Side-chain swaps in a nanobody against a Bacillales PDZ domain

Target, a PDZ domain-containing protein: NAVIAAYQKAGKQVKYSFNGIFASSVVSDMPAKGKIEVGDKIISADGKTYESAEKLIDYISSKKAGEKVTFHIERDTKEKTVVIVLKSFPDDPKRAGIGVALYTDRNVKV

Starting nanobody (VHH): DVQLQESGGGLVQAGGSLRLSCAASGSIDLFLSIGWWRQAPGKEREFVARILNFYPPYLADSVKGRFTISIDSAENTLALQMNRLKPEDTAVYYCFALNEEQYWGQGTQVTVSS

A model of the two together, with the target as the first chain:
Amino acid sequence: NAVIAAYQKAGKQVKYSFNGIFASSVVSDMPAKGKIEVGDKIISADGKTYESAEKLIDYISSKKAGEKVTFHIERDTKEKTVVIVLKSFPDDPKRAGIGVALYTDRNVKV
Amino acid sequence: DVQLQESGGGLVQAGGSLRLSCAASGSIDLFLSIGWWRQAPGKEREFVARILNFYPPYLADSVKGRFTISIDSAENTLALQMNRLKPEDTAVYYCFALNEEQYWGQGTQVTVSS
């Protein structure tokens, strides 16, 4: 991000506004299919909010296949609750997840 | 729908190096997983390396310490740096992505001569 790099190079403080954590892909043969859709905002997992997609994924990855996570999500301005049971990844059977790529959406405050 | 295109394969002497590249039609940073698999003649396709969304890179034991996998976000490409190549590394190398489905490139041939 050129604006961020220029501020840091000039020694200026960069500030962000946190817009949320969003789903960017949902794998068809993983348990989030039919429960989470691309573009959904992930509000909380098991009653806790997270400051970034990385932190949320750290939490999800701490669980094993067969364990569940309850998500509160926002889709089309409406909140929903979904319960998803973790499954092993098709390309890494030693790790479990729900099959959703996540990203953190932030705006730069200058 | 994701399209993957490999490049950088070729013929190299044992002990040499090659760098494979994979270009994707979508933003690589938004995929759940992206990586490399390989298939030697008469063998099943085998895992080489991957980068899973927000997880550290993971490499197969047979290539660990010799191969490095990385994403170049500016170029939107996945790379596999292959050092100290052995004849056993001879295979067709496939770029793989896990998005809504599993996607495969057409493959690029790597041949390591003794």

The site spanned the target's S24–S28 stretch, its F89–R95 loop, G99 and the following strand, and a helix bearing A53, E54, I57 and S61. Residues are numbered sequentially along each chain, without an antibody numbering scheme, and every swap is in the nanobody. All structures and outcomes came from prediction, and no binding was measured. The starting design served as the first running best.

Trial 1. R50->S + N53->V was predicted to weaken binding greatly. In CDR2, R50 had formed a salt bridge with target D92, and N53 had hydrogen-bonded to the backbone of target L102. Serine has no charge and valine no polar side chain, so either loss could explain why the variant could not be placed with confidence.

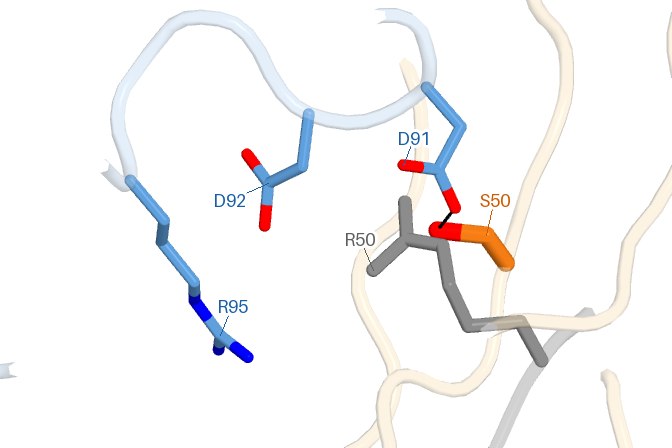
Close-up of R50->S near target D91, D92 and R95, with the old side chain gray, the new one orange and target residues blue. The close-ups each come from a single predicted structure, whose polar contacts are dashed; the discussion ignores those that don't recur across predictions.

Trial 2. L32->P + L98->F made the nanobody far less likely to bind, by the model. L32 in CDR1 had nestled among target V27, F89, G99 and A101, while L98 in CDR3 lay against target V27 and P90. No reliable pose emerged. Proline may have distorted CDR1, or phenylalanine may have crowded this nonpolar patch.

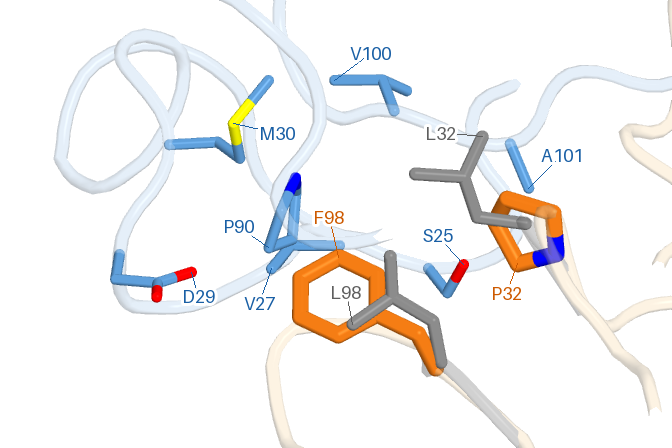
L32->P + L98->F overlaid on the earlier pose, near target V27, P90, V100 and A101.

Trial 3. N99->F left the modelled interface about the same. This CDR3 position gave up a hydrogen bond to target S25 and rested a ring against that residue instead, apparently an even exchange. The starting design remained the running best.

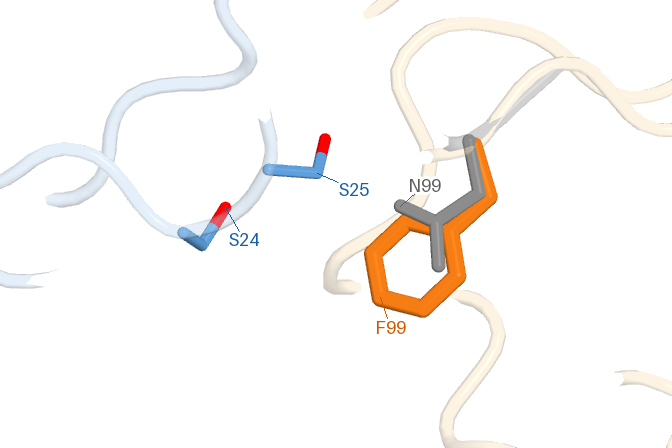
N99->F beside target S24 and S25.

Trial 4. R50->K + L52->S + N53->D was expected to reduce affinity sharply, and the pose became uncertain. Lysine kept the charge facing target D92 but lacked arginine's broad hydrogen-bonding group. Serine removed most of the CDR2 side chain that had covered target F89, and aspartate put a negative charge near the backbone of target L102. Any of these could have contributed.

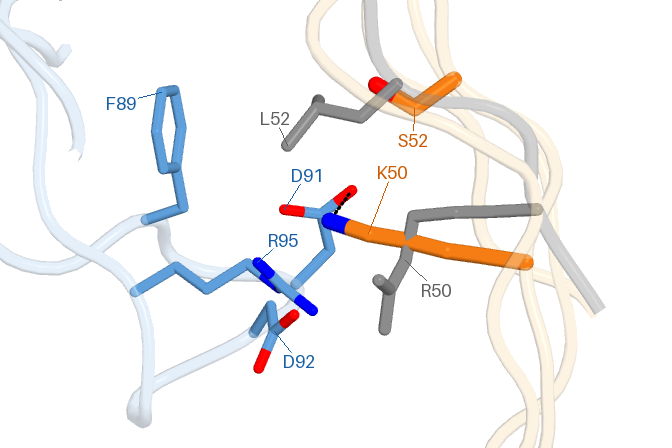
R50->K and L52->S with target F89, D91, D92 and R95.

Trial 5. With L30->I + L32->D, the modelled interface deteriorated badly, leaving no dependable pose. L30 in CDR1 had touched target S24 and bonded to it through its own backbone. Isoleucine was a modest change there, so the likelier cost was aspartate's charge beside target V27 and F89, although the swaps were not separated.

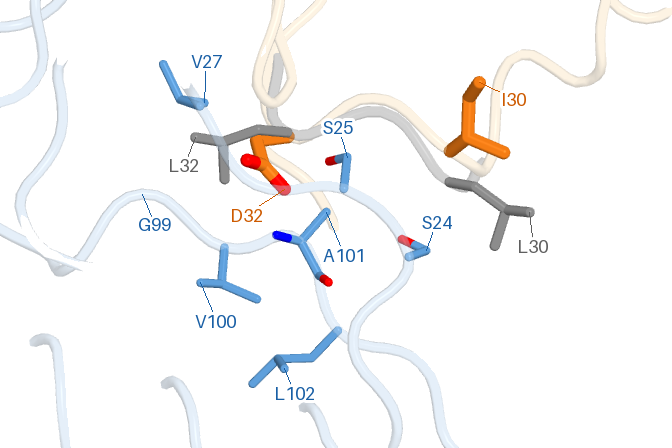
L30->I + L32->D overlaid on the earlier pose, near target S24, V27, G99 and A101.

Trial 6. R50->Q + N53->A + F54->Y was predicted to weaken binding severely. The swaps removed the charge that paired with target D92 and the amide that met target L102. They also added a hydroxyl to the CDR2 ring lying against target A53, E54, I57 and L102. With no trustworthy pose, their effects could not be told apart.

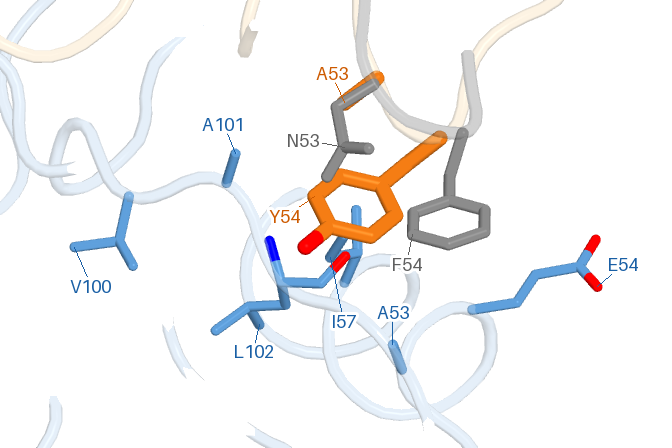
F54->Y and N53->A overlaid on the earlier pose, near target A53, E54, I57 and L102.

Trial 7. By the model, L32->Q + Y55->F was less likely to bind, and its placement was uncertain. Glutamine brought a polar group to the patch around target V27 and F89. In CDR2, Y55 had leaned on target I57, S61 and R95, and losing its hydroxyl may have suited those partly polar surroundings poorly.

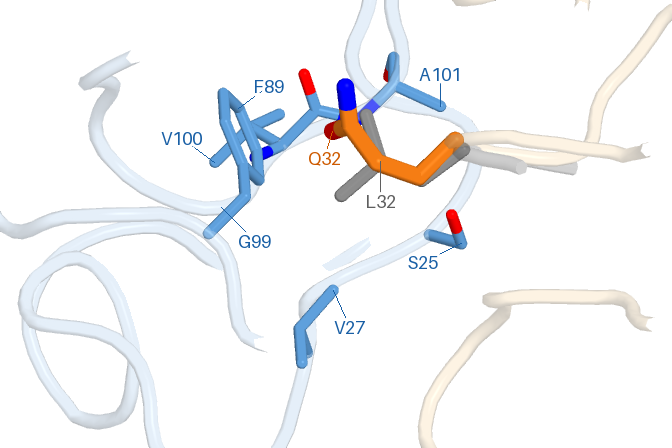
L32->Q among target V27, F89, G99 and A101.

Trial 8. F54->L + Y58->T + N99->F was predicted to strengthen binding greatly. L54 kept contact with target A53, E54 and L102, though not I57. In CDR2, T58 just grazed target R95, where Y58 had made no lasting contact. F99 again lay against target S25, and L30 lost its hold on target S24. Since N99->F alone had been neutral, the gain probably involved the CDR2 swaps, perhaps through leucine fitting the helix better, but the contacts did not explain its size. This variant became the running best.

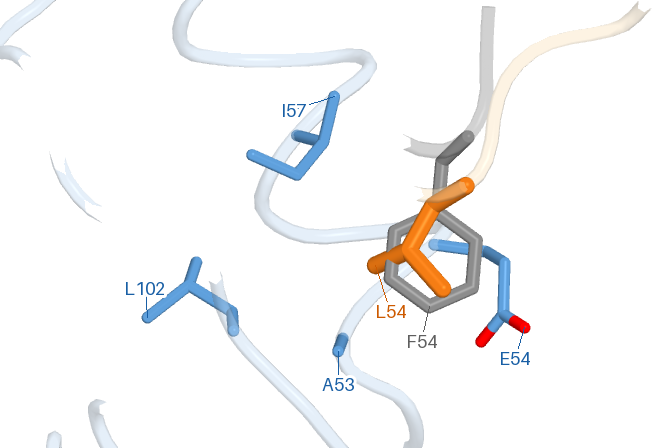
F54->L against target A53, E54, I57 and L102.

Trial 9. The modelled interface deteriorated markedly with L32->I + R50->K + F99->W, and no pose was convincing. In the running best, R50 made salt bridges with target D91 and D92 and bonded to the D91 backbone, a network that lysine would struggle to reproduce. Isoleucine's earlier branch point near target V27, or tryptophan's bulk at target S25, may also have mattered.

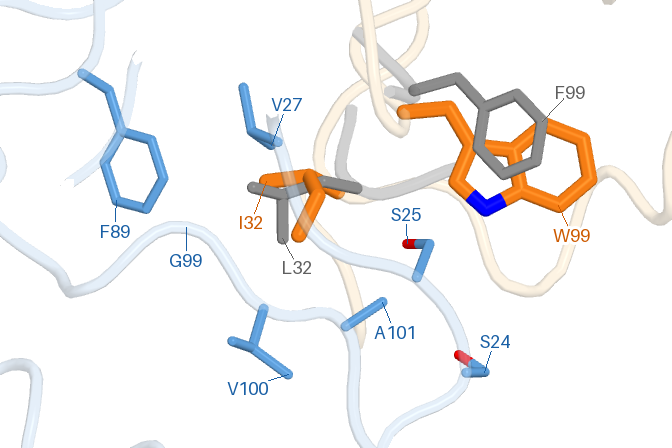
L32->I and F99->W near target S25, V27, F89 and G99.

Trial 10. Y55->Q + E101->G was expected to enhance affinity. Y55 had hydrogen-bonded to target S61 and the backbone of target I57. Q55 still touched I57 and bonded to S61, and now also bonded to target R95, suggesting that a flexible amide suited this spot. In CDR3, G101 gave up the glutamate's hydrogen bond to target S28, while L54 lost contact with target L102. Neither swap was tested alone, and both were carried into the new running best.

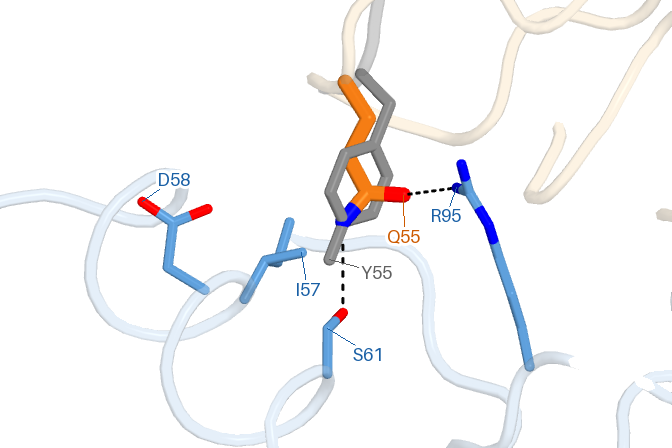
Y55->Q with target I57, D58, S61 and R95.

Trial 11. P56->K was predicted to weaken binding and was not kept. Neither residue at this CDR2 position touched the target steadily. However, R50 lost its contacts with target D91 and sat near the like-charged target R95, even as N53 and Q55 gained contacts on the helix. Proline's rigidity may have held the loop in a shape that positioned R50.

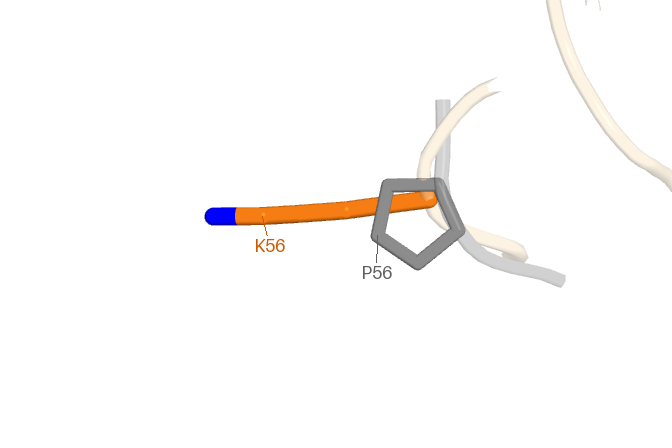
P56->K, with no target residue close enough to be drawn.

Trial 12. S33->N + R50->Y lowered the modelled likelihood of binding. N33 in CDR1 preserved the serine's hydrogen bond to target D91. Y50 touched and bonded to target R95, but the salt bridges to target D91 and D92 were gone, as was the bond from Q55 to target S61. A neutral ring seemed a poor substitute for a positive charge at this acidic loop.

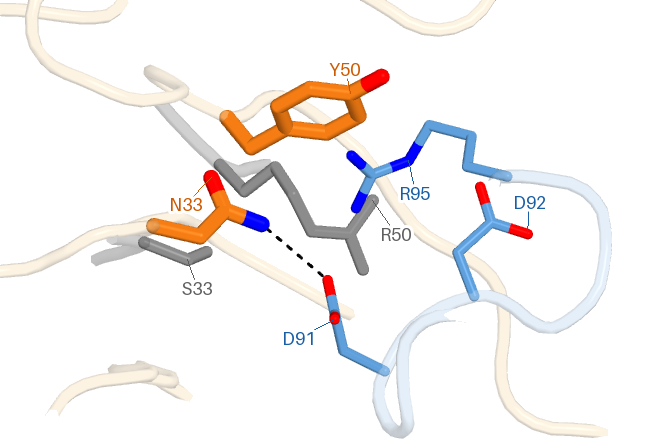
S33->N + R50->Y near target D91, D92 and R95.

Trial 13. A large drop in affinity was expected from L52->D + L54->H + Q55->A. D52 gained a salt bridge with target R95 but abandoned the leucine's contact with target F89. H54 stayed against the helix and bonded to the backbone of target L102, whereas A55 no longer reached the target. S33 and R50 both lost hydrogen bonds to target D91. The new polar contacts apparently could not make up for these losses.

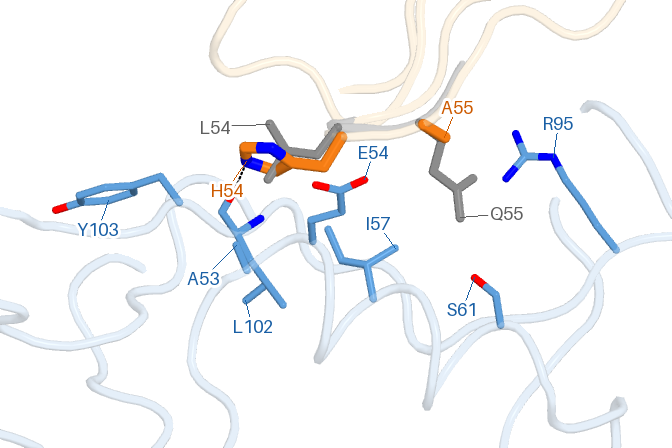
L54->H and Q55->A near target A53, E54, I57, S61, R95 and L102.

Trial 14. The modelled interface improved with L30->E, which entered the running best. E30 kept the backbone hydrogen bond that L30 was by then making to target S25 and added contact with target S24, while L32 lost touch with target A101. Glutamate may suit this serine-rich edge better than leucine, although no new side-chain hydrogen bond or salt bridge appeared.

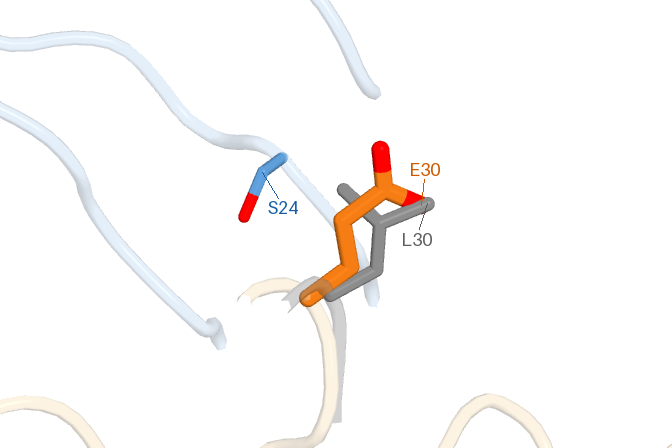
L30->E beside target S24.

Trial 15. Q55->T + L98->E + F99->L left the nanobody much less likely to bind, by the model, and without a credible pose. Threonine was probably too short to copy the bond from Q55 to target R95. Glutamate placed a charge against nonpolar target V27 and P90, and leucine removed the ring at target S25. The individual costs remained unknown.

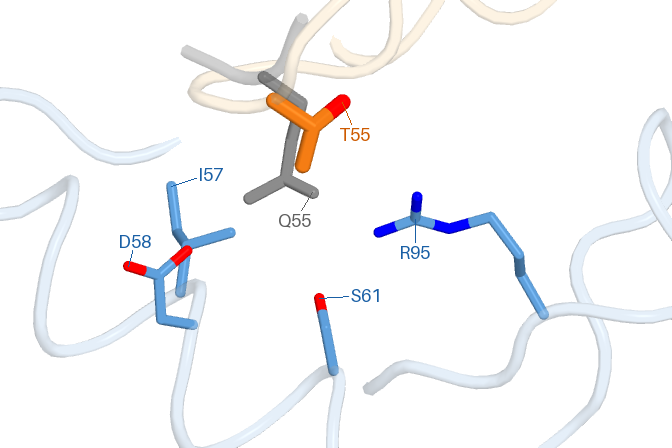
Q55->T overlaid on the earlier pose, near target I57, D58, S61 and R95.

Trial 16. E30->L + L54->F + F99->L was predicted to weaken binding substantially. L30 still touched target S24 but lost the backbone bond to target S25. F54 contacted target E54, I57 and Y103 while leaving target A53, and L99 only brushed target S25, V26 and V27. Restoring the original residues at positions 30 and 54 plausibly undid earlier gains, though the looser fit at 99 could have shared the cost.

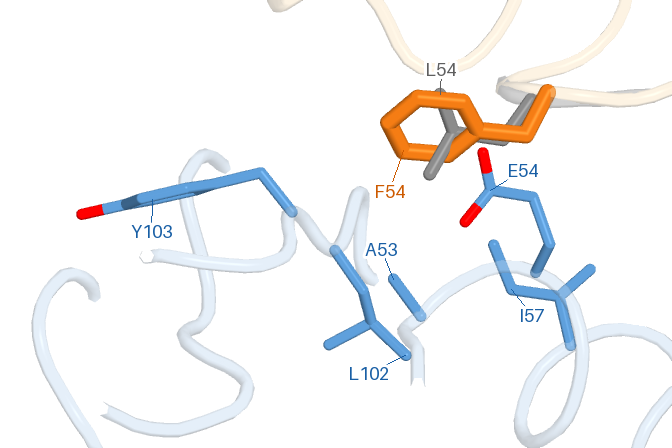
L54->F among target A53, E54, I57, L102 and Y103.

Trial 17. F31->Y + F96->L + E100->Q was expected to reduce affinity considerably. In CDR1, Y31 only skimmed target A101, as F31 had. In CDR3, Q100 retained the backbone hydrogen bonds to target S28, but L96 lost most of the ring's contact with target D91. That was the clearest change, yet the contacts did not fully account for so large a drop.

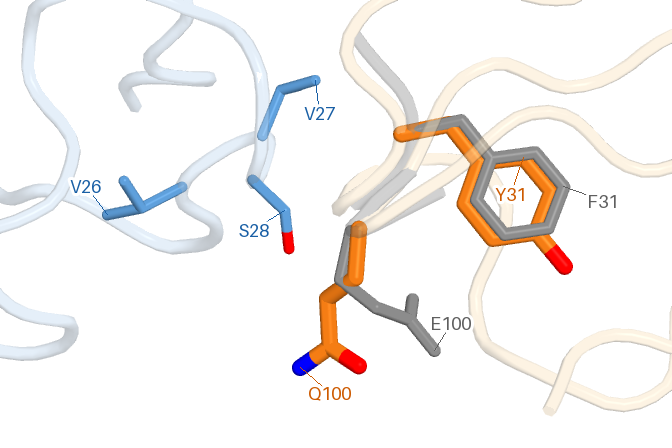
E100->Q and F31->Y, with target V26, V27 and S28.

Trial 18. Under L32->F + R50->Y + L54->W, the modelled interface deteriorated severely and the pose was unresolved. Large rings replaced the leucines that had fitted against target V27 and G99 and against the helix, possibly crowding both places. Tyrosine again removed the charge facing target D91 and D92.

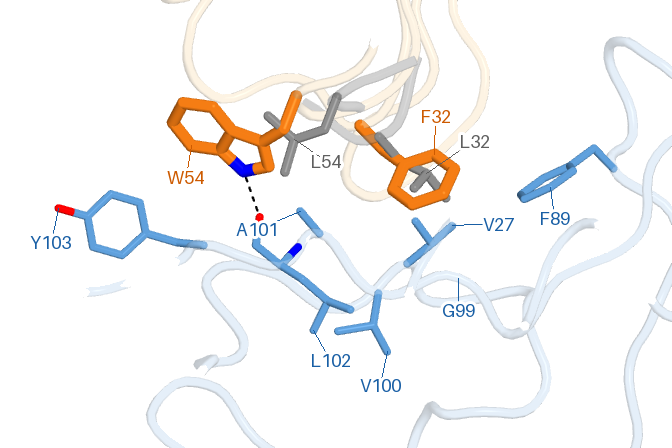
L32->F and L54->W near target V27, F89, G99, L102 and Y103.

Trial 19. L32->F + R50->K + N53->S was predicted to bind far more weakly, with no secure placement. Phenylalanine may have been too bulky beside target V27 and G99, lysine too limited a partner for target D91 and D92, and serine too short to reach the backbone of target L102.

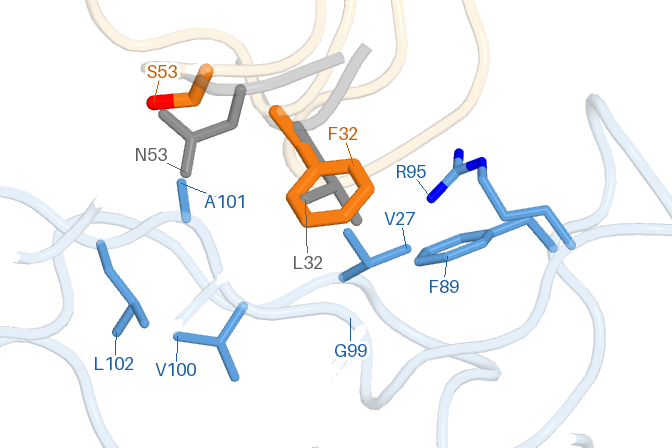
L32->F and N53->S near target V27, F89, G99, A101 and L102.

The best design overall came from trial 14 and carried L30->E + F54->L + Y55->Q + Y58->T + N99->F + E101->G. Its interface was modelled with confidence, and it was predicted to bind far more strongly than the starting nanobody.

Final nanobody: DVQLQESGGGLVQAGGSLRLSCAASGSIDEFLSIGWWRQAPGKEREFVARILNLQPPTLADSVKGRFTISIDSAENTLALQMNRLKPEDTAVYYCFALFEGQYWGQGTQVTVSS

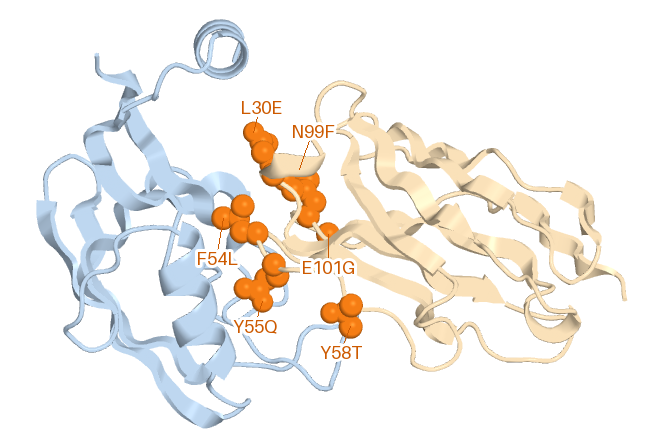
The whole final complex, with the target pale blue, the nanobody pale orange and side chains that differ from the start shown as orange spheres.

Against this target, the predictions favored arginine at binder position 50 to engage target D91 and D92, supported by binder S33, W37 and F96. They favored leucines at binder 32, 52 and 98 over the nonpolar surface of target V27, F89 and P90, and asparagine at 53 to meet the target L102 backbone. Every variant that replaced R50, L32 or N53 fared worse, even with conservative substitutes, although each also carried other swaps.

Along the target helix, the preferred designs had a compact leucine at binder 54 and a polar glutamine at 55 reaching target R95, with proline retained at 56. At the target's S24–S28 edge, they had glutamate at binder 30 and backbone hydrogen bonds from positions 30 and 100, with phenylalanine tolerated at 99. The predictions argued against charges on the nonpolar surface, rings at binder 32 or 54, and swaps that loosened the hold on target D91, even from a position that never touched the target.